# Nanobody mutations against a Nocardia YbaB/EbfC family protein

This site on a YbaB/EbfC family DNA-binding protein from Nocardia poses a mixed chemical problem. A strand and loop expose nonpolar side chains alongside backbone groups that need hydrogen-bond partners, while the neighbouring helix interleaves aliphatic and polar residues. The binder, a nanobody, must cover the oily surface without stranding the polar groups. All structures and binding effects are predicted in silico, not measured.

Target: MAEDERTAVGFALGARVRVTVDADGVVIDTRIDLEPDEVSYEQLALALTVAAQQARDLLVVAESTSLAAQPDSGEQSQVSHR

Starting nanobody: QVQLQESGGGLVQPGGSLRLSCAASGSISGIDLMGWYRQAPGKQREQVATIRSAGIIVYADSVKGRFTISRDNAKNTVYLQMNSLKPEDTAVYYCNAVISVGPDDWEDSWGQGTQVTVSS

Co-folded model of the target and the binder:
Amino acid sequence: MAEDERTAVGFALGARVRVTVDADGVVIDTRIDLEPDEVSYEQLALALTVAAQQARDLLVVAESTSLAAQPDSGEQSQVSHR
Amino acid sequence: QVQLQESGGGLVQPGGSLRLSCAASGSISGIDLMGWYRQAPGKQREQVATIRSAGIIVYADSVKGRFTISRDNAKNTVYLQMNSLKPEDTAVYYCNAVISVGPDDWEDSWGQGTQVTVSS
């Protein structure tokens, strides 16, 4: 039973747009440290999309790294930093 | 604190190439992501390319296929190879690092910027 309370954070526009996803890739938090006039609506939408995709890609890499850290292909849901 | 130093900007003709470098120094162990942004006069700063320590790369659509970001983790340096440059790529290019400063806490560090001008 692999647990998956893991989350991942993605970024866009430096650290000023952040999206957190759960282990299923579902967005569970967003944080926007921008004033309303700093970016257009479309730039913000793109930034949120980029951050969400980045967060989901990090989950995939962490799964792959966890499998690689177990050379015998063991399936473990441990978080990997590399 | 993290200090970022960019280099490699300049004047180039359309279709030309430049390679930007950004070296990070200081308290670099917390860097999670590095990337390049650009700002043209009168426009908002936009994300060009980012790379995380885990190797995840994102490009803006306007540069995909022309620009390549890479990272030398031993030197804490990020590079942006810019090929097939167009006048609309003209901007000041800024390096950014996103640094973990505690649990669930991140800061930005930004370079001073390097000018890239693409003109006939």

Numbering is sequential along each chain, not by an antibody convention. Each round mutates the template, meaning the best design so far, and is compared with it.

Round 1. L33->N in CDR1 with V58->L in CDR2 has a neutral predicted effect. The nanobody's L33 lies against target F11, whereas asparagine only grazes F11 and Q54. At position 58, leucine trades target V50 for Q53 while retaining Q54. Nanobody W106 also loses target V9. These shifts appear tolerable, but neither mutation is kept.

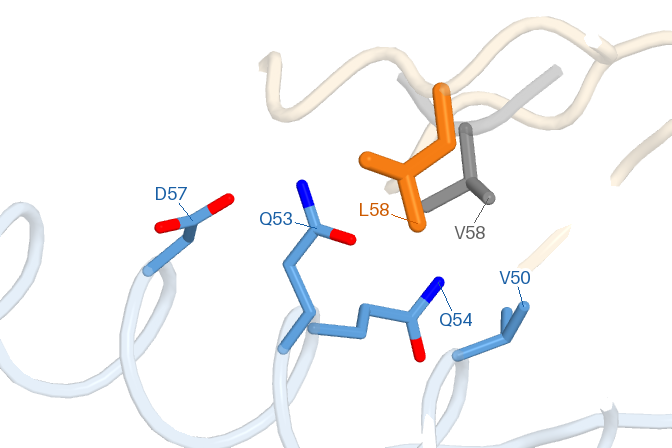
V58->L near target V50, Q53, Q54 and D57, with the old side chain gray, the new one orange and target residues blue. Throughout, dashed lines are the polar contacts of just the one model drawn; some don't hold up in repeat predictions, and the text doesn't count them.

Round 2. R52->Y in CDR2 underperforms in silico. Arginine hydrogen-bonds to the target's V9 backbone and to Q54 while resting against F11 and Q54. The variant cannot be placed with confidence. A rigid ring with one hydroxyl probably cannot bridge strand and helix as the flexible arginine, with several donors, does.

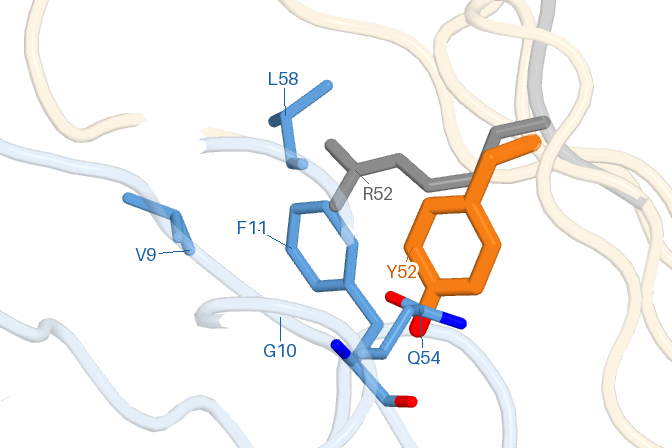
R52->Y overlaid on the template pose, with target V9, F11 and Q54.

Round 3. For L33->W with D108->Q in CDR3, the predicted effect is strongly negative. In the template, L33 meets target F11, and D108 sits against target G14 and A15, hydrogen-bonding to the A15 backbone. No reliable pose emerges. Added bulk at 33 or lost charge at 108 could be responsible.

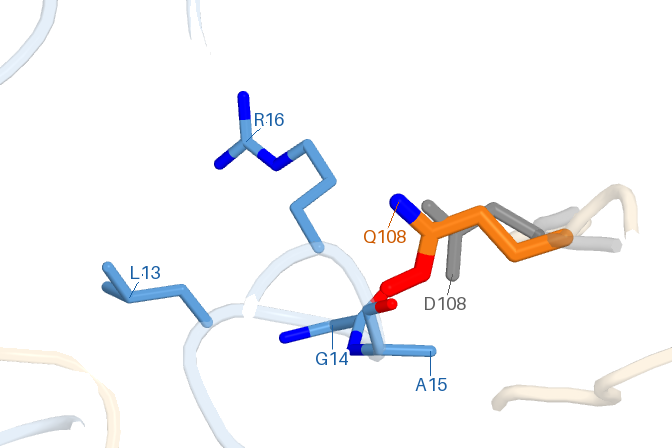
D108->Q beside target L13, G14, A15 and R16.

Round 4. V58->Y with V98->I in CDR3 performs on par with the template in silico and is not retained. Isoleucine covers target F11, G14 and A15 just as valine does. Tyrosine keeps target V50 but leaves Q54. That target glutamine swaps its contacts with nanobody R52 for a hydrogen bond with T50, and nanobody W110 reaches target G14. Gains and losses may cancel.

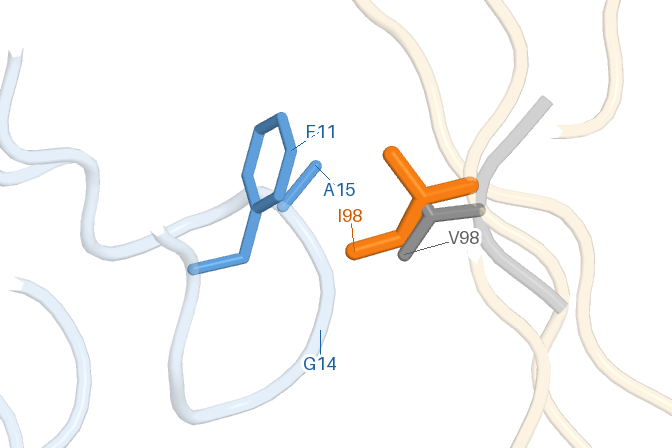
V98->I with target F11, G14 and A15.

Round 5. The predicted effect of D32->E in CDR1 with D108->W is negative, and the binding geometry becomes uncertain. D32 only brushes target F11, whereas D108 bonds to the target loop. Replacing that small acceptor with a bulky indole is the likelier cause, though the pairing prevents firm attribution.

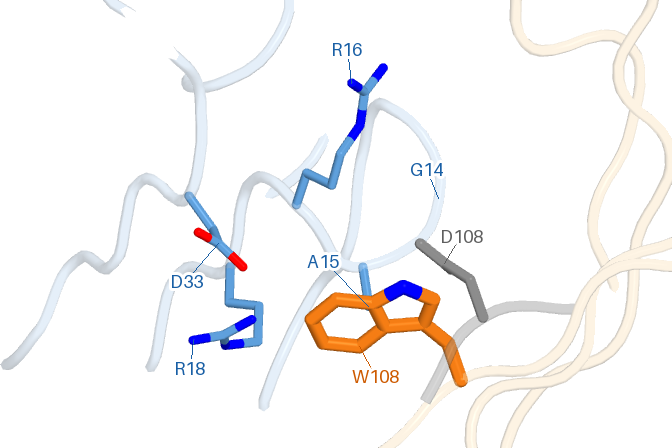
D108->W near target G14, A15, R16 and R18.

Round 6. I56->R in CDR2 underperforms by a wide margin in silico. Isoleucine rests on the target helix at D57, L58 and V61, and the variant finds no dependable pose. Although D57 offers an opposite charge, a long cationic side chain seems ill suited to this largely aliphatic patch.

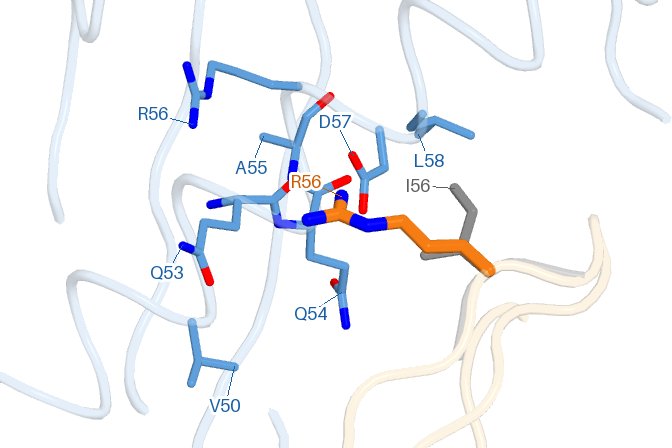
I56->R overlaid on the template pose, with target Q54, D57 and L58.

Round 7. Combining A54->I in CDR2 with D108->Q gives a negative predicted effect. Nanobody A54 skims target L58 and V61, and D108 holds the target's A15 backbone. The variant's placement is unresolved. D108->Q is shared with round 3, which casts suspicion on it, but isoleucine might also crowd the helix.

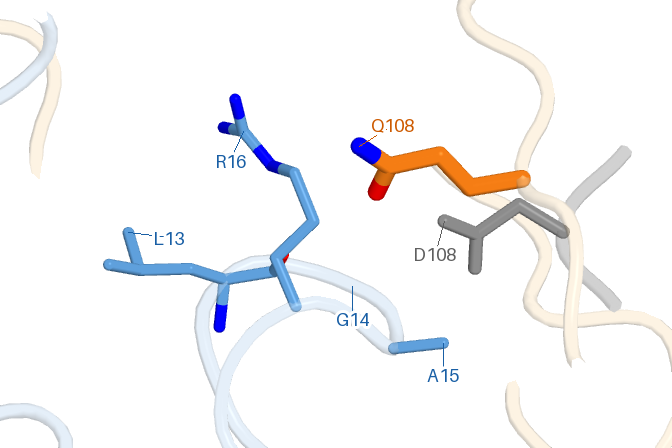
D108->Q with target L13, G14, A15 and R16.

Round 8. E107->D in CDR3 makes little difference in silico, so the template stands. Both acids make only glancing contact with target A15, suggesting that chain length matters little here. Nanobody W106 again loses target V9 without evident cost.

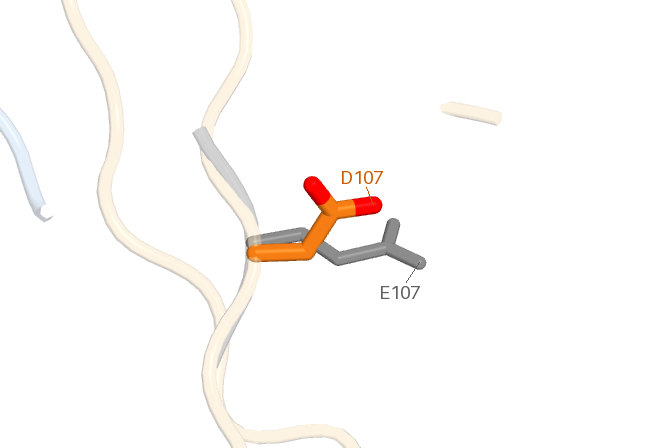
E107->D, with no target residue close enough to draw.

Round 9. With L33->R and R52->P, the design underperforms in silico and has no trustworthy pose. Both original residues contact target F11. Proline cannot supply R52's hydrogen bonds to target V9 and Q54, and may distort CDR2, while arginine at 33 brings charge to a nonpolar contact. Their contributions cannot be separated.

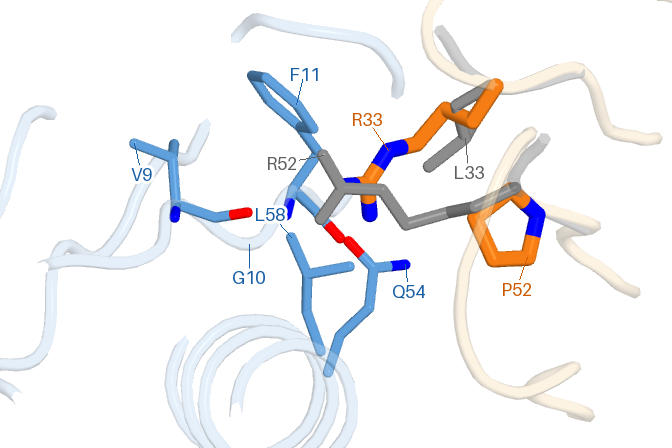
L33->R and R52->P overlaid on the template pose, with target V9, F11 and Q54.

Round 10. S53->Q with I56->V, both in CDR2, outperforms the template in silico, and both mutations are carried forward. Neither residue at 53 makes a persistent target contact. Valine retains target D57, L58 and V61 and adds Q54, while nanobody W106 loses target V9. The smaller side chain may seat better on the helix, but an indirect contribution from Q53 remains possible.

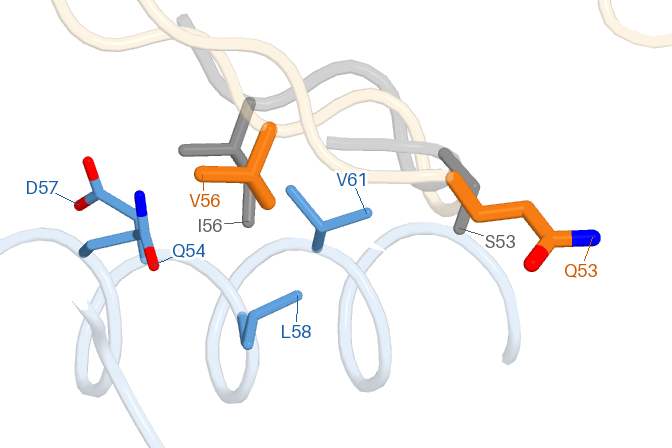
I56->V and S53->Q with target Q54, D57, L58 and V61.

Round 11. V56->W has a negative predicted effect. Valine's fit against target Q54, D57, L58 and V61 gives way to an uncertain pose. Together with round 6, this suggests that the helix face favors a compact aliphatic partner, and that hydrophobicity alone is insufficient.

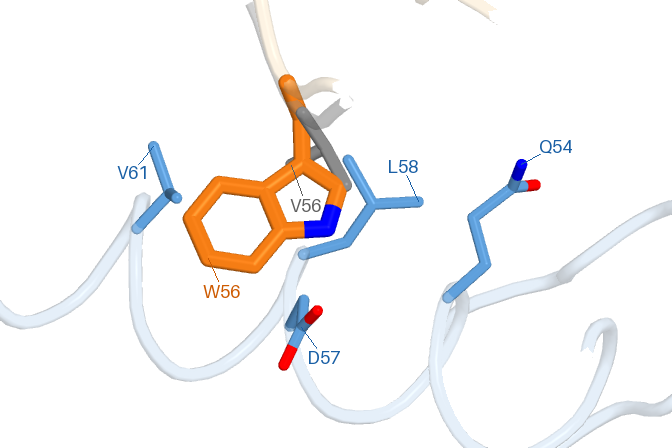
V56->W overlaid on the template pose, with target Q54, D57, L58 and V61.

Round 12. For L33->Q, the predicted effect is positive, and the variant becomes the template. Glutamine preserves leucine's contact with target F11 and adds a hydrogen bond to target Q54. Its methylenes plausibly cover the ring while its amide reaches the helix, which the shorter asparagine of round 1 only approaches.

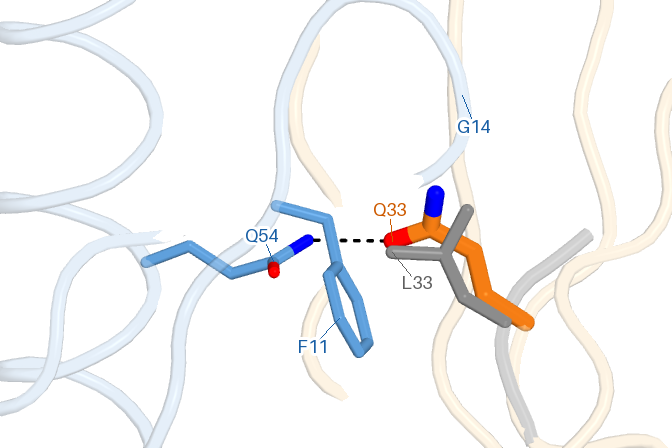
L33->Q with target F11, G14 and Q54.

Round 13. W106->Y in CDR3 roughly matches the template in silico and is set aside. Both rings lie against target F11 and R18, so either aromatic appears adequate for this surface.

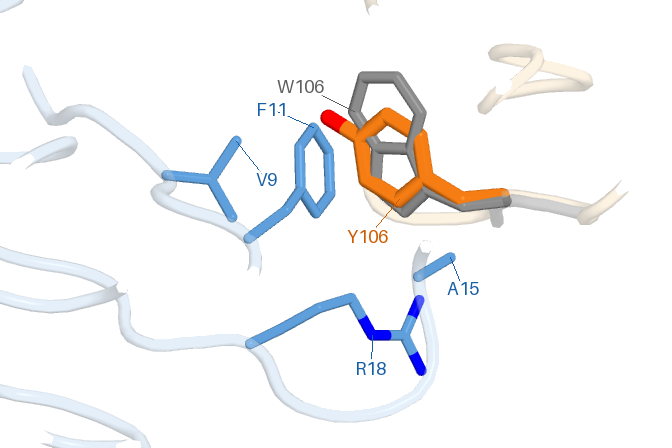
W106->Y with target V9, F11, A15 and R18.

Round 14. D108->R underperforms severely in silico. Aspartate contacts target G14 and bonds to the A15 backbone, whereas the arginine variant has no credible pose. This single mutation isolates position 108. A short carboxylate, able to accept a backbone hydrogen bond near target R16, probably suits the loop best, consistent with the paired glutamine and tryptophan results.

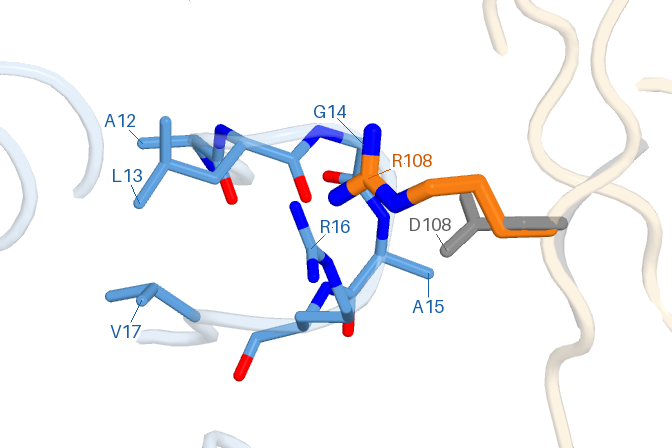
D108->R overlaid on the template pose, with target G14, A15 and R16.

Round 15. G30->S in CDR1 outperforms the template in silico and is adopted. Neither residue steadily touches the target, although nanobody R52 gains a contact with target L58. Serine may restrain the loop, but the contacts do not clearly explain the gain.

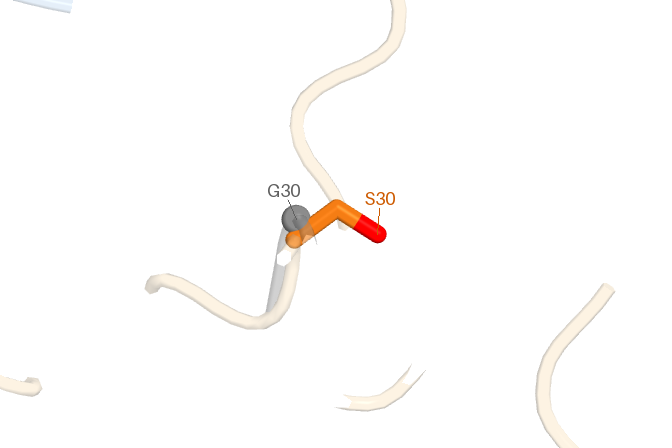
G30->S, with no target residue near enough to show.

Round 16. The predicted effect of Q33->I is strongly negative. Isoleucine keeps target F11 but cannot hydrogen-bond to Q54. Nanobody R52 loses target L58, and W106 loses target V9, a contact the template has regained. New contacts from nanobody Q44, Q47 and D104 to target S40, A12 and R18, respectively, do not compensate. Since leucine also lacks the hydrogen bond, branching close to the backbone may add to the penalty.

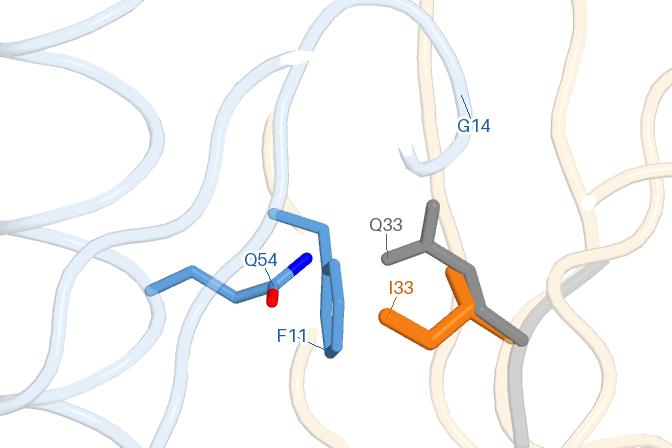
Q33->I with target F11, G14 and Q54.

The best design overall is that of round 15, carrying G30->S, L33->Q, S53->Q and I56->V. It far outperforms the starting nanobody in silico, and its interface is predicted with moderate confidence.

Final nanobody: QVQLQESGGGLVQPGGSLRLSCAASGSISSIDQMGWYRQAPGKQREQVATIRQAGVIVYADSVKGRFTISRDNAKNTVYLQMNSLKPEDTAVYYCNAVISVGPDDWEDSWGQGTQVTVSS

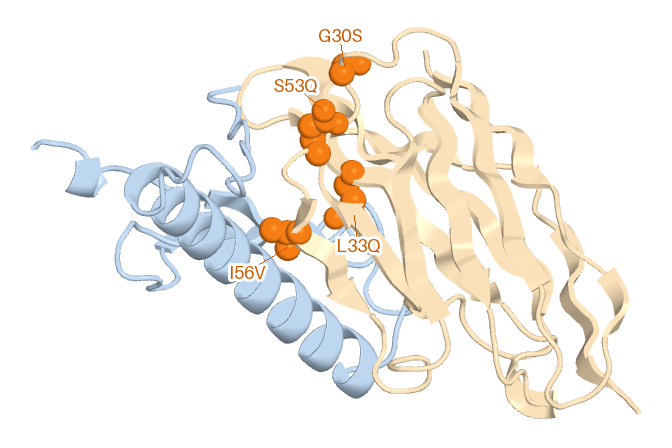
The final complex, with the target pale blue, the nanobody pale orange and mutated side chains as orange spheres.

The predictions favor a binder that surrounds target F11 while satisfying nearby polar groups. Nanobody position 33 prefers glutamine, which covers that ring and bonds to target Q54. Position 52 favors arginine, linking the target's V9 backbone to Q54, and 108 favors aspartate at the target's A15 backbone. A compact aliphatic residue suits position 56, against target D57 and L58. Valine or isoleucine at 98 and tryptophan or tyrosine at 106 complete the cover of F11. Framework residues Y37, Q44 and Q47, never varied, hydrogen-bond to the target backbone at G14, E38 and L13, respectively.

Positions 58 and 107 appear tolerant, and S30 helps without steady contact. The predictions argue against bulky or cationic residues at 56, isoleucine at 33, and replacing R52 or D108.